The binder covers a surface made mostly of loops on its target, a bacterial YbhB/YbcL family Raf kinase inhibitor-like protein. Aromatic side chains lie there among charged groups and exposed backbone, facing the second and third helices of a 72-residue minibinder.

Target sequence: MKYLMISLSFLLIANLSFAQTFTLKSTDLGGQATNKEVFDGFGCTGKNTSPQLSWENAPVGTQSFAITMYDPDAPTGSGWWHWVVFDIPKTVNVLKSNAGNITLDLMPEGVVQSLTDYGKTGYGGPCPPKKDGVHQYIITVYALKTPTLNLASSSNPALVGYYLNANAIQKASLVVYYERM

Starting binder sequence: VPFAEQLRRLVEESPIGTDEEMWKVAYELRSAFRKFVAENGGNPKNEEAAKEYQEEMEKMYEKYKEAQKKQQ

Every structure and binding effect described here is a computational prediction, not a measurement. Each round makes one replacement in the parent sequence, meaning the best binder so far.

## Round 1: F33L

On helix 2, binder F33 rests against target L115 and N156. Does F33L leave binding intact?

Yes, and predicted binding improves, so L33 enters the parent sequence. Leucine only grazes target N156, while binder D19 and W23 gain contacts with target K130 and P129, respectively. The smaller side chain may let the helix settle differently.

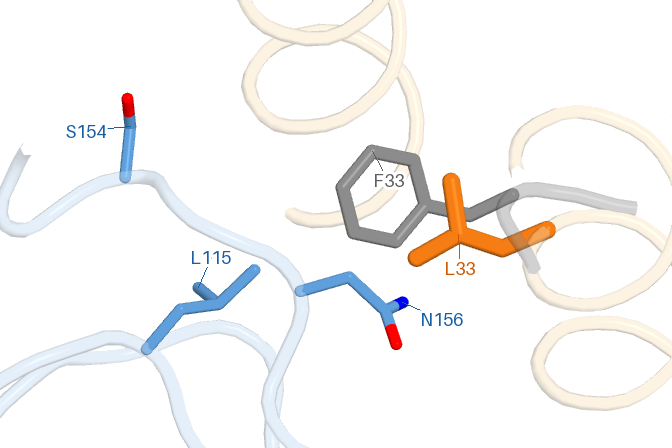
F33L beside target L115, S154 and N156, with the old side chain gray, the new one orange and target residues blue. Dashes in these pictures mark polar contacts in a single prediction; the text goes by what most predictions agree on, which may be fewer bonds.

## Round 2: R34Y

Binder R34, on helix 2, hydrogen-bonds to target S78 and touches target A158. Would R34Y hurt the binder's grip?

Yes, it is predicted to weaken binding greatly, and R34 stays. Tyrosine still touches target A158 but hydrogen-bonds to target D117 instead, and binder D19 loses target K130. A rigid, neutral ring may suit this polar spot less than flexible, positive arginine.

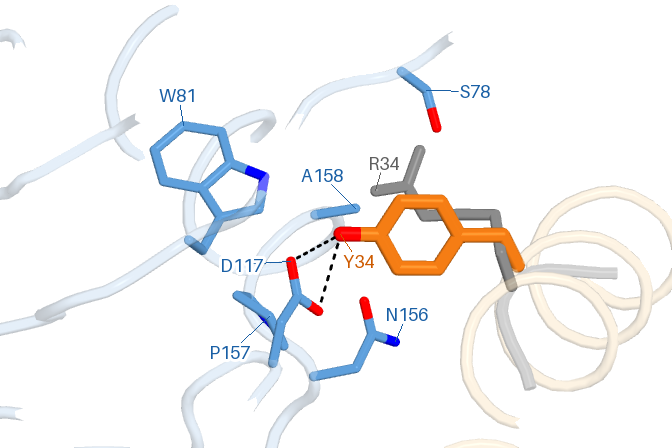
R34Y with target S78, D117 and A158.

## Round 3: L33Y

Binder L33 just brushes target N156. Does L33Y give the target a stronger partner than the parent sequence?

No, a far weaker one in the prediction, so leucine remains. The variant cannot be placed reliably on the target, leaving no contacts to explain the loss.

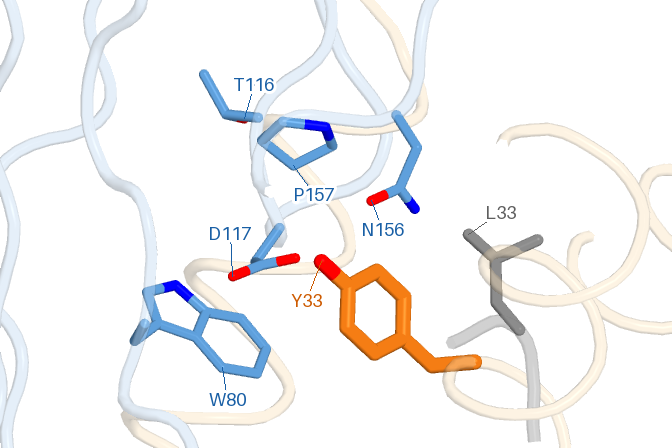
L33Y overlaid on the parent's pose, near target D117, N156 and P157.

## Round 4: M57Q

On helix 3, binder M57 lies against target F42, W80 and Y118. Does M57Q weaken or strengthen the association?

It sharply weakens the modelled association and is dropped. No dependable bound arrangement emerges. Glutamine is close to methionine in size, but its polar amide is probably costly to bury among aromatic rings.

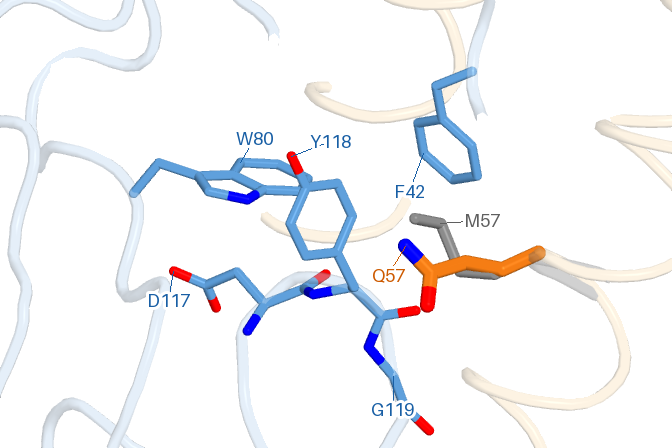
M57Q overlaid on the parent's pose, near target F42, W80 and Y118.

## Round 5: R30K

Binder R30, on helix 2, forms a salt bridge with target D117, touches target W80, and hydrogen-bonds to target T76, S78 and the G79 backbone. Does R30K make this a weaker binder?

Not weaker; it is predicted to be stronger, and K30 is carried forward. Lysine keeps the salt bridge and the bonds to target S78 and G79, loses the T76 bond here, and adds one to the S78 backbone. Its compact charged tip may fit this loop better than arginine's broad one.

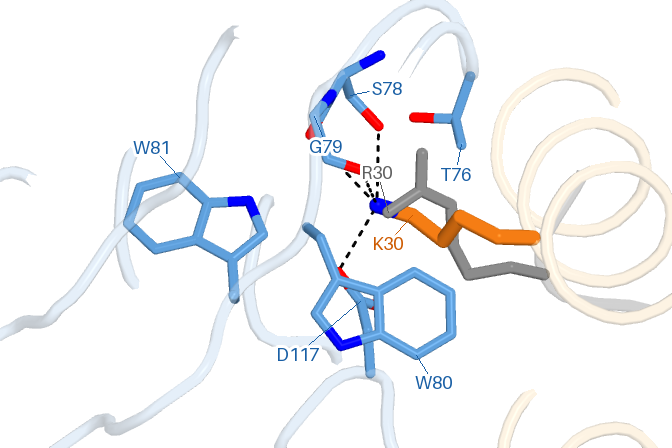
R30K among target T76, S78, G79, W80 and D117.

## Round 6: L33Y

With K30 in place, binder L33 still only skims target N156. Does L33Y render this binder less effective?

Yes, its computed binding is much poorer, and the parent sequence stands. Again the variant has no trustworthy placement, so the cause is unclear.

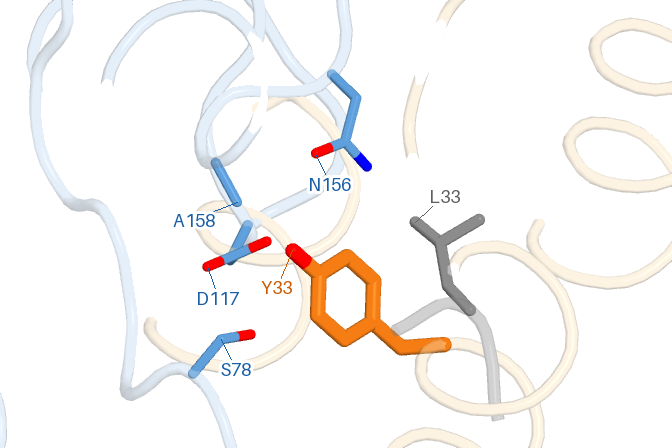
L33Y overlaid on the parent's pose, near target S78, D117 and N156.

## Round 7: K30H

Binder K30 pairs with target D117 and hydrogen-bonds to target S78 and G79. Does K30H preserve binding?

No, predicted binding is badly impaired, and lysine stays. The variant's position on the target is uncertain. Histidine, shorter and mostly uncharged, probably cannot reproduce lysine's interactions.

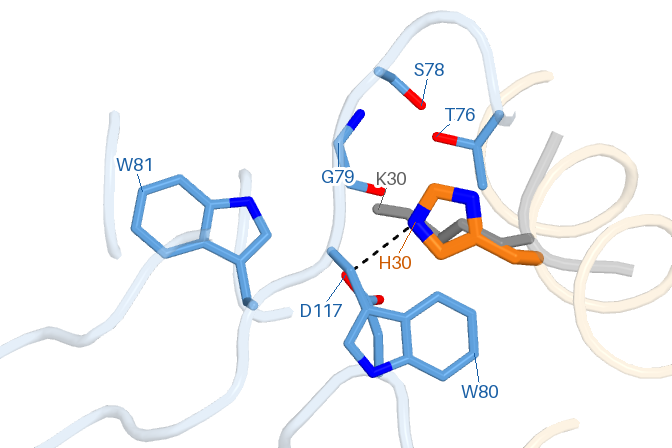
K30H with target S78, G79 and D117.

## Round 8: K30E

Binder K30 also lies along target T76 and W80 as it pairs with target D117. Would K30E loosen the binder's hold?

Yes, the expected hold is far weaker, so the replacement is discarded. Glutamate puts a negative charge beside target D117, and binder D19 loses target K130. Repulsion in place of a salt bridge is the likely cause.

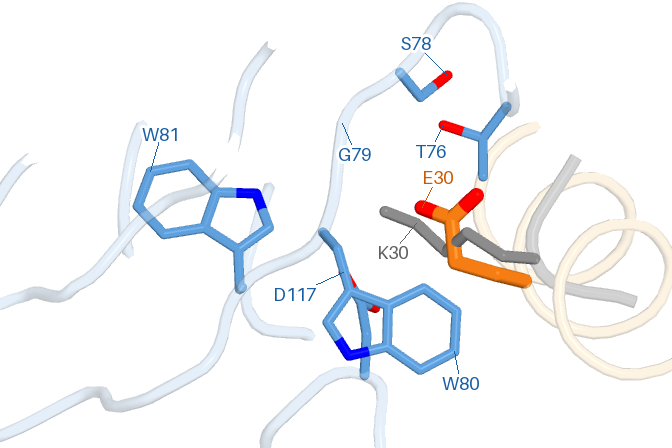
K30E with target T76, W80 and D117.

## Round 9: K30N

Binder K30 offers a charge to target D117 and hydrogen bonds to target S78 and G79. Does K30N give the target a stronger partner?

No, a much weaker one is predicted, and K30 remains. Asparagine touches target W80 and hydrogen-bonds to target D117, but loses the bonds to S78 and G79. Binder R34 takes over the salt bridge without rescuing the design, suggesting that position 30 needs both reach and positive charge.

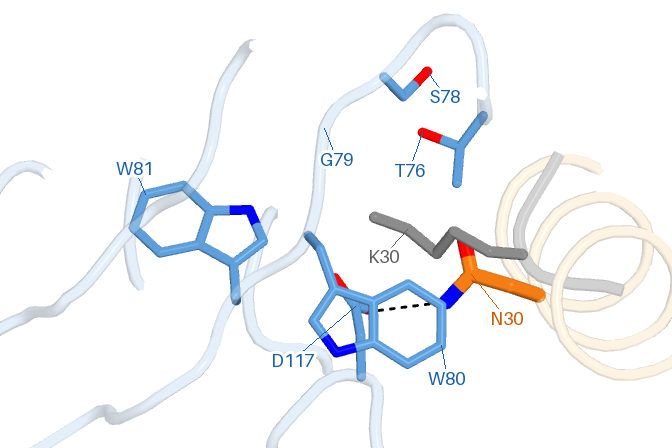
K30N with target S78, G79, W80 and D117.

## Round 10: Y61D

On helix 3, binder Y61 sits against target G41 and F42 and hydrogen-bonds to the latter's backbone. Does Y61D weaken or strengthen the association?

It strengthens the computed association, and D61 joins the parent sequence. Aspartate keeps both interactions with target F42, which binder Y64 now touches too. Other contacts come and go, so the gain has no clear single source, but the ring at position 61 appears dispensable.

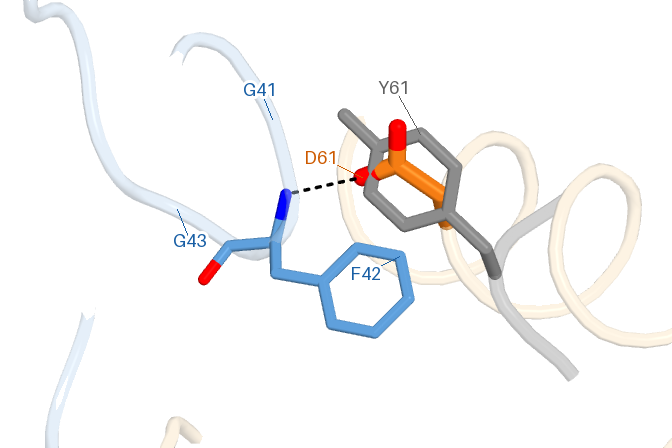
Y61D beside target G41, F42 and G43.

## Round 11: L33Y

In this parent sequence, binder L33 lightly brushes target L115 and N156. Does L33Y make it a weaker binder?

Not weaker, just about equivalent in the prediction, so L33 is retained. Tyrosine rests on target L115, and binder M57 regains target Y118. Only Y61D separates this parent from that of round 6, so tolerance for tyrosine seems to depend on the rest of the binder.

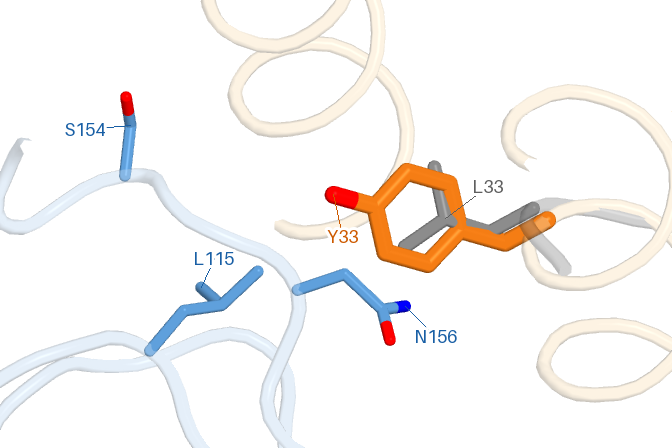
L33Y beside target L115, S154 and N156.

## Round 12: M57K

Binder M57 now contacts only target F42. Does M57K render the binder less effective?

Yes, it is predicted to bind less well, and methionine stays. Lysine touches target F42, W80 and Y118, while binder Y64 loses target F42. As with glutamine, placing a polar group among these rings probably costs more than the contacts repay.

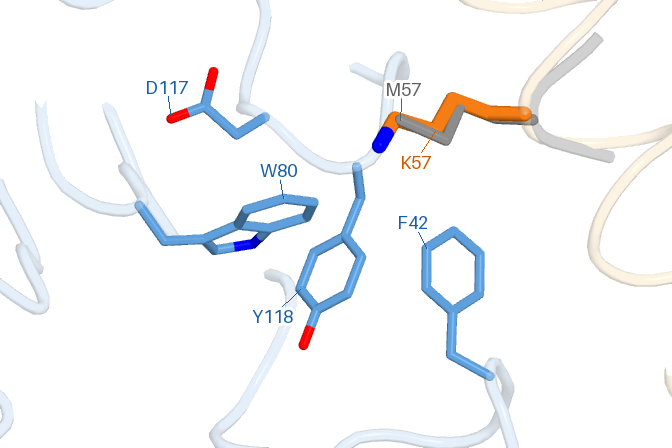
M57K with target F42, W80 and Y118.

## Round 13: Y53H

Binder Y53, on helix 3, lies against target D117 and G119 and hydrogen-bonds to the D117 backbone. Does Y53H leave binding intact?

No, modelled binding suffers severely, and Y53 is kept. No reliable complex is found, but histidine may be too short to make tyrosine's backbone bond.

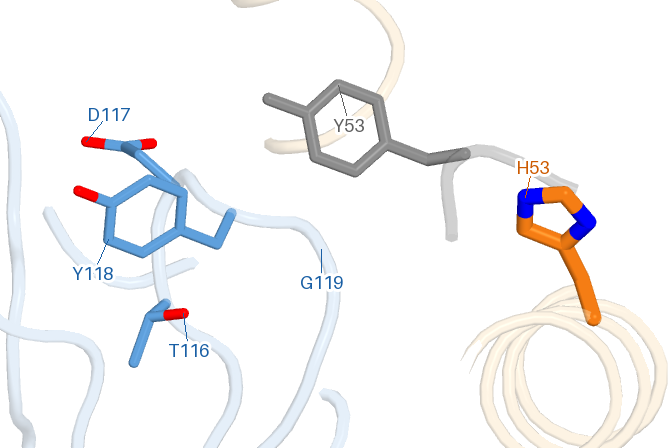
Y53H overlaid on the parent's pose, near target D117, Y118 and G119.

## Round 14: D19E

Binder D19, on helix 2, forms a salt bridge with target R180 and touches target K130, bonding to its backbone. Would D19E hurt the binder's grip?

No, binding is expected to hold steady, and the parent sequence is unchanged. Glutamate makes the same contacts, suggesting that this site accepts either length of acid.

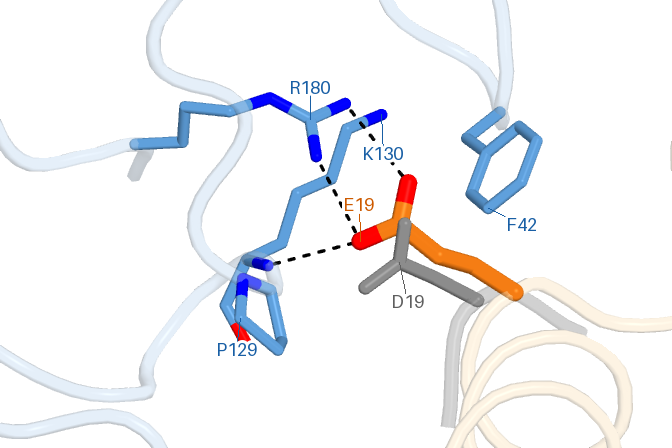
D19E with target K130 and R180.

## Round 15: N43Q

Binder N43 sits in a loop, without lasting contact with the target. Does N43Q give the target a stronger partner?

No, an equivalent one by prediction, so N43 stays. Glutamine also makes no consistent contact, which probably explains the lack of effect.

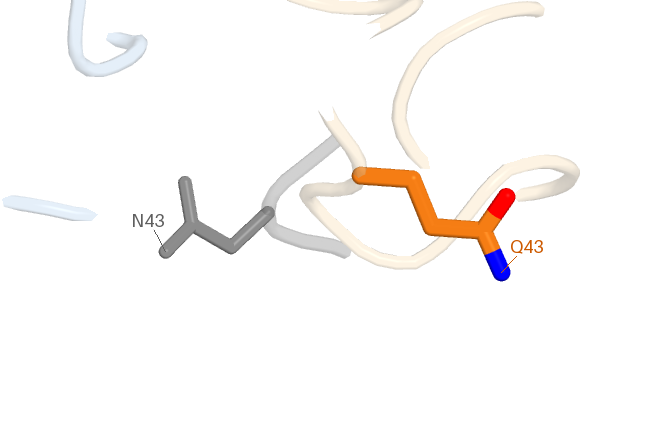
N43Q with the old binder overlaid on the new pose and no target residue near enough to draw.

## Round 16: G42F

Binder G42, in the same loop, has no regular partner on the target. Does G42F weaken or strengthen the association?

It does neither in the prediction and is not adopted. The new ring reaches target L159 and Y163, but these contacts bring no evident benefit, perhaps because losing glycine's flexibility offsets them.

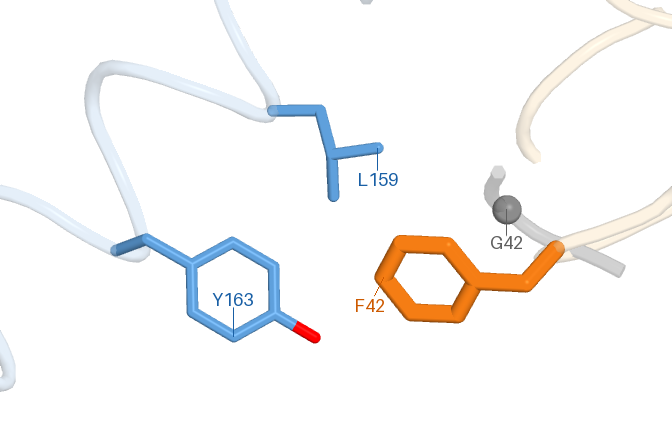
Binder replacement G42F beside target L159 and Y163.

## The final design

The best design overall is the one from round 10, carrying R30K, F33L and Y61D. It is predicted to bind far better than the starting sequence, with a confidently modelled interface.

Final binder sequence: VPFAEQLRRLVEESPIGTDEEMWKVAYELKSALRKFVAENGGNPKNEEAAKEYQEEMEKMDEKYKEAQKKQQ

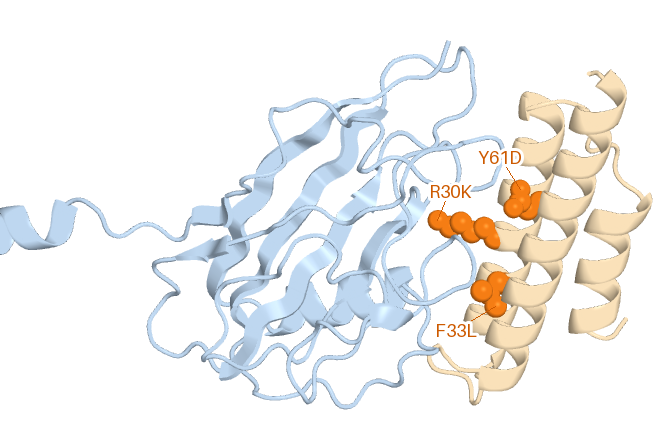
The final complex, with the target pale blue, the binder pale orange and the side chains that differ from the start as orange spheres.

## What this target wants

The predictions favor a long, positive side chain at binder position 30, preferably lysine, to engage target D117 and the loop from T76 to G79. Histidine, asparagine and glutamate all fare badly there. They also favor nonpolar methionine over glutamine or lysine at binder position 57, facing target F42, and tyrosine over histidine at 53, reaching the target backbone. Binder position 34 does much better with arginine than tyrosine.

Leucine is the safest residue tried at binder position 33, where tyrosine is neutral at best. Aspartate outperforms tyrosine at 61, and either acid serves at 19, opposite target R180. Binder M22, W23, Y27, M60 and Y64 supply packing around target F42 and W80, although no round tests them. The replacements tried in the binder loop, at 42 and 43, offer no predicted gain, even when they add contacts.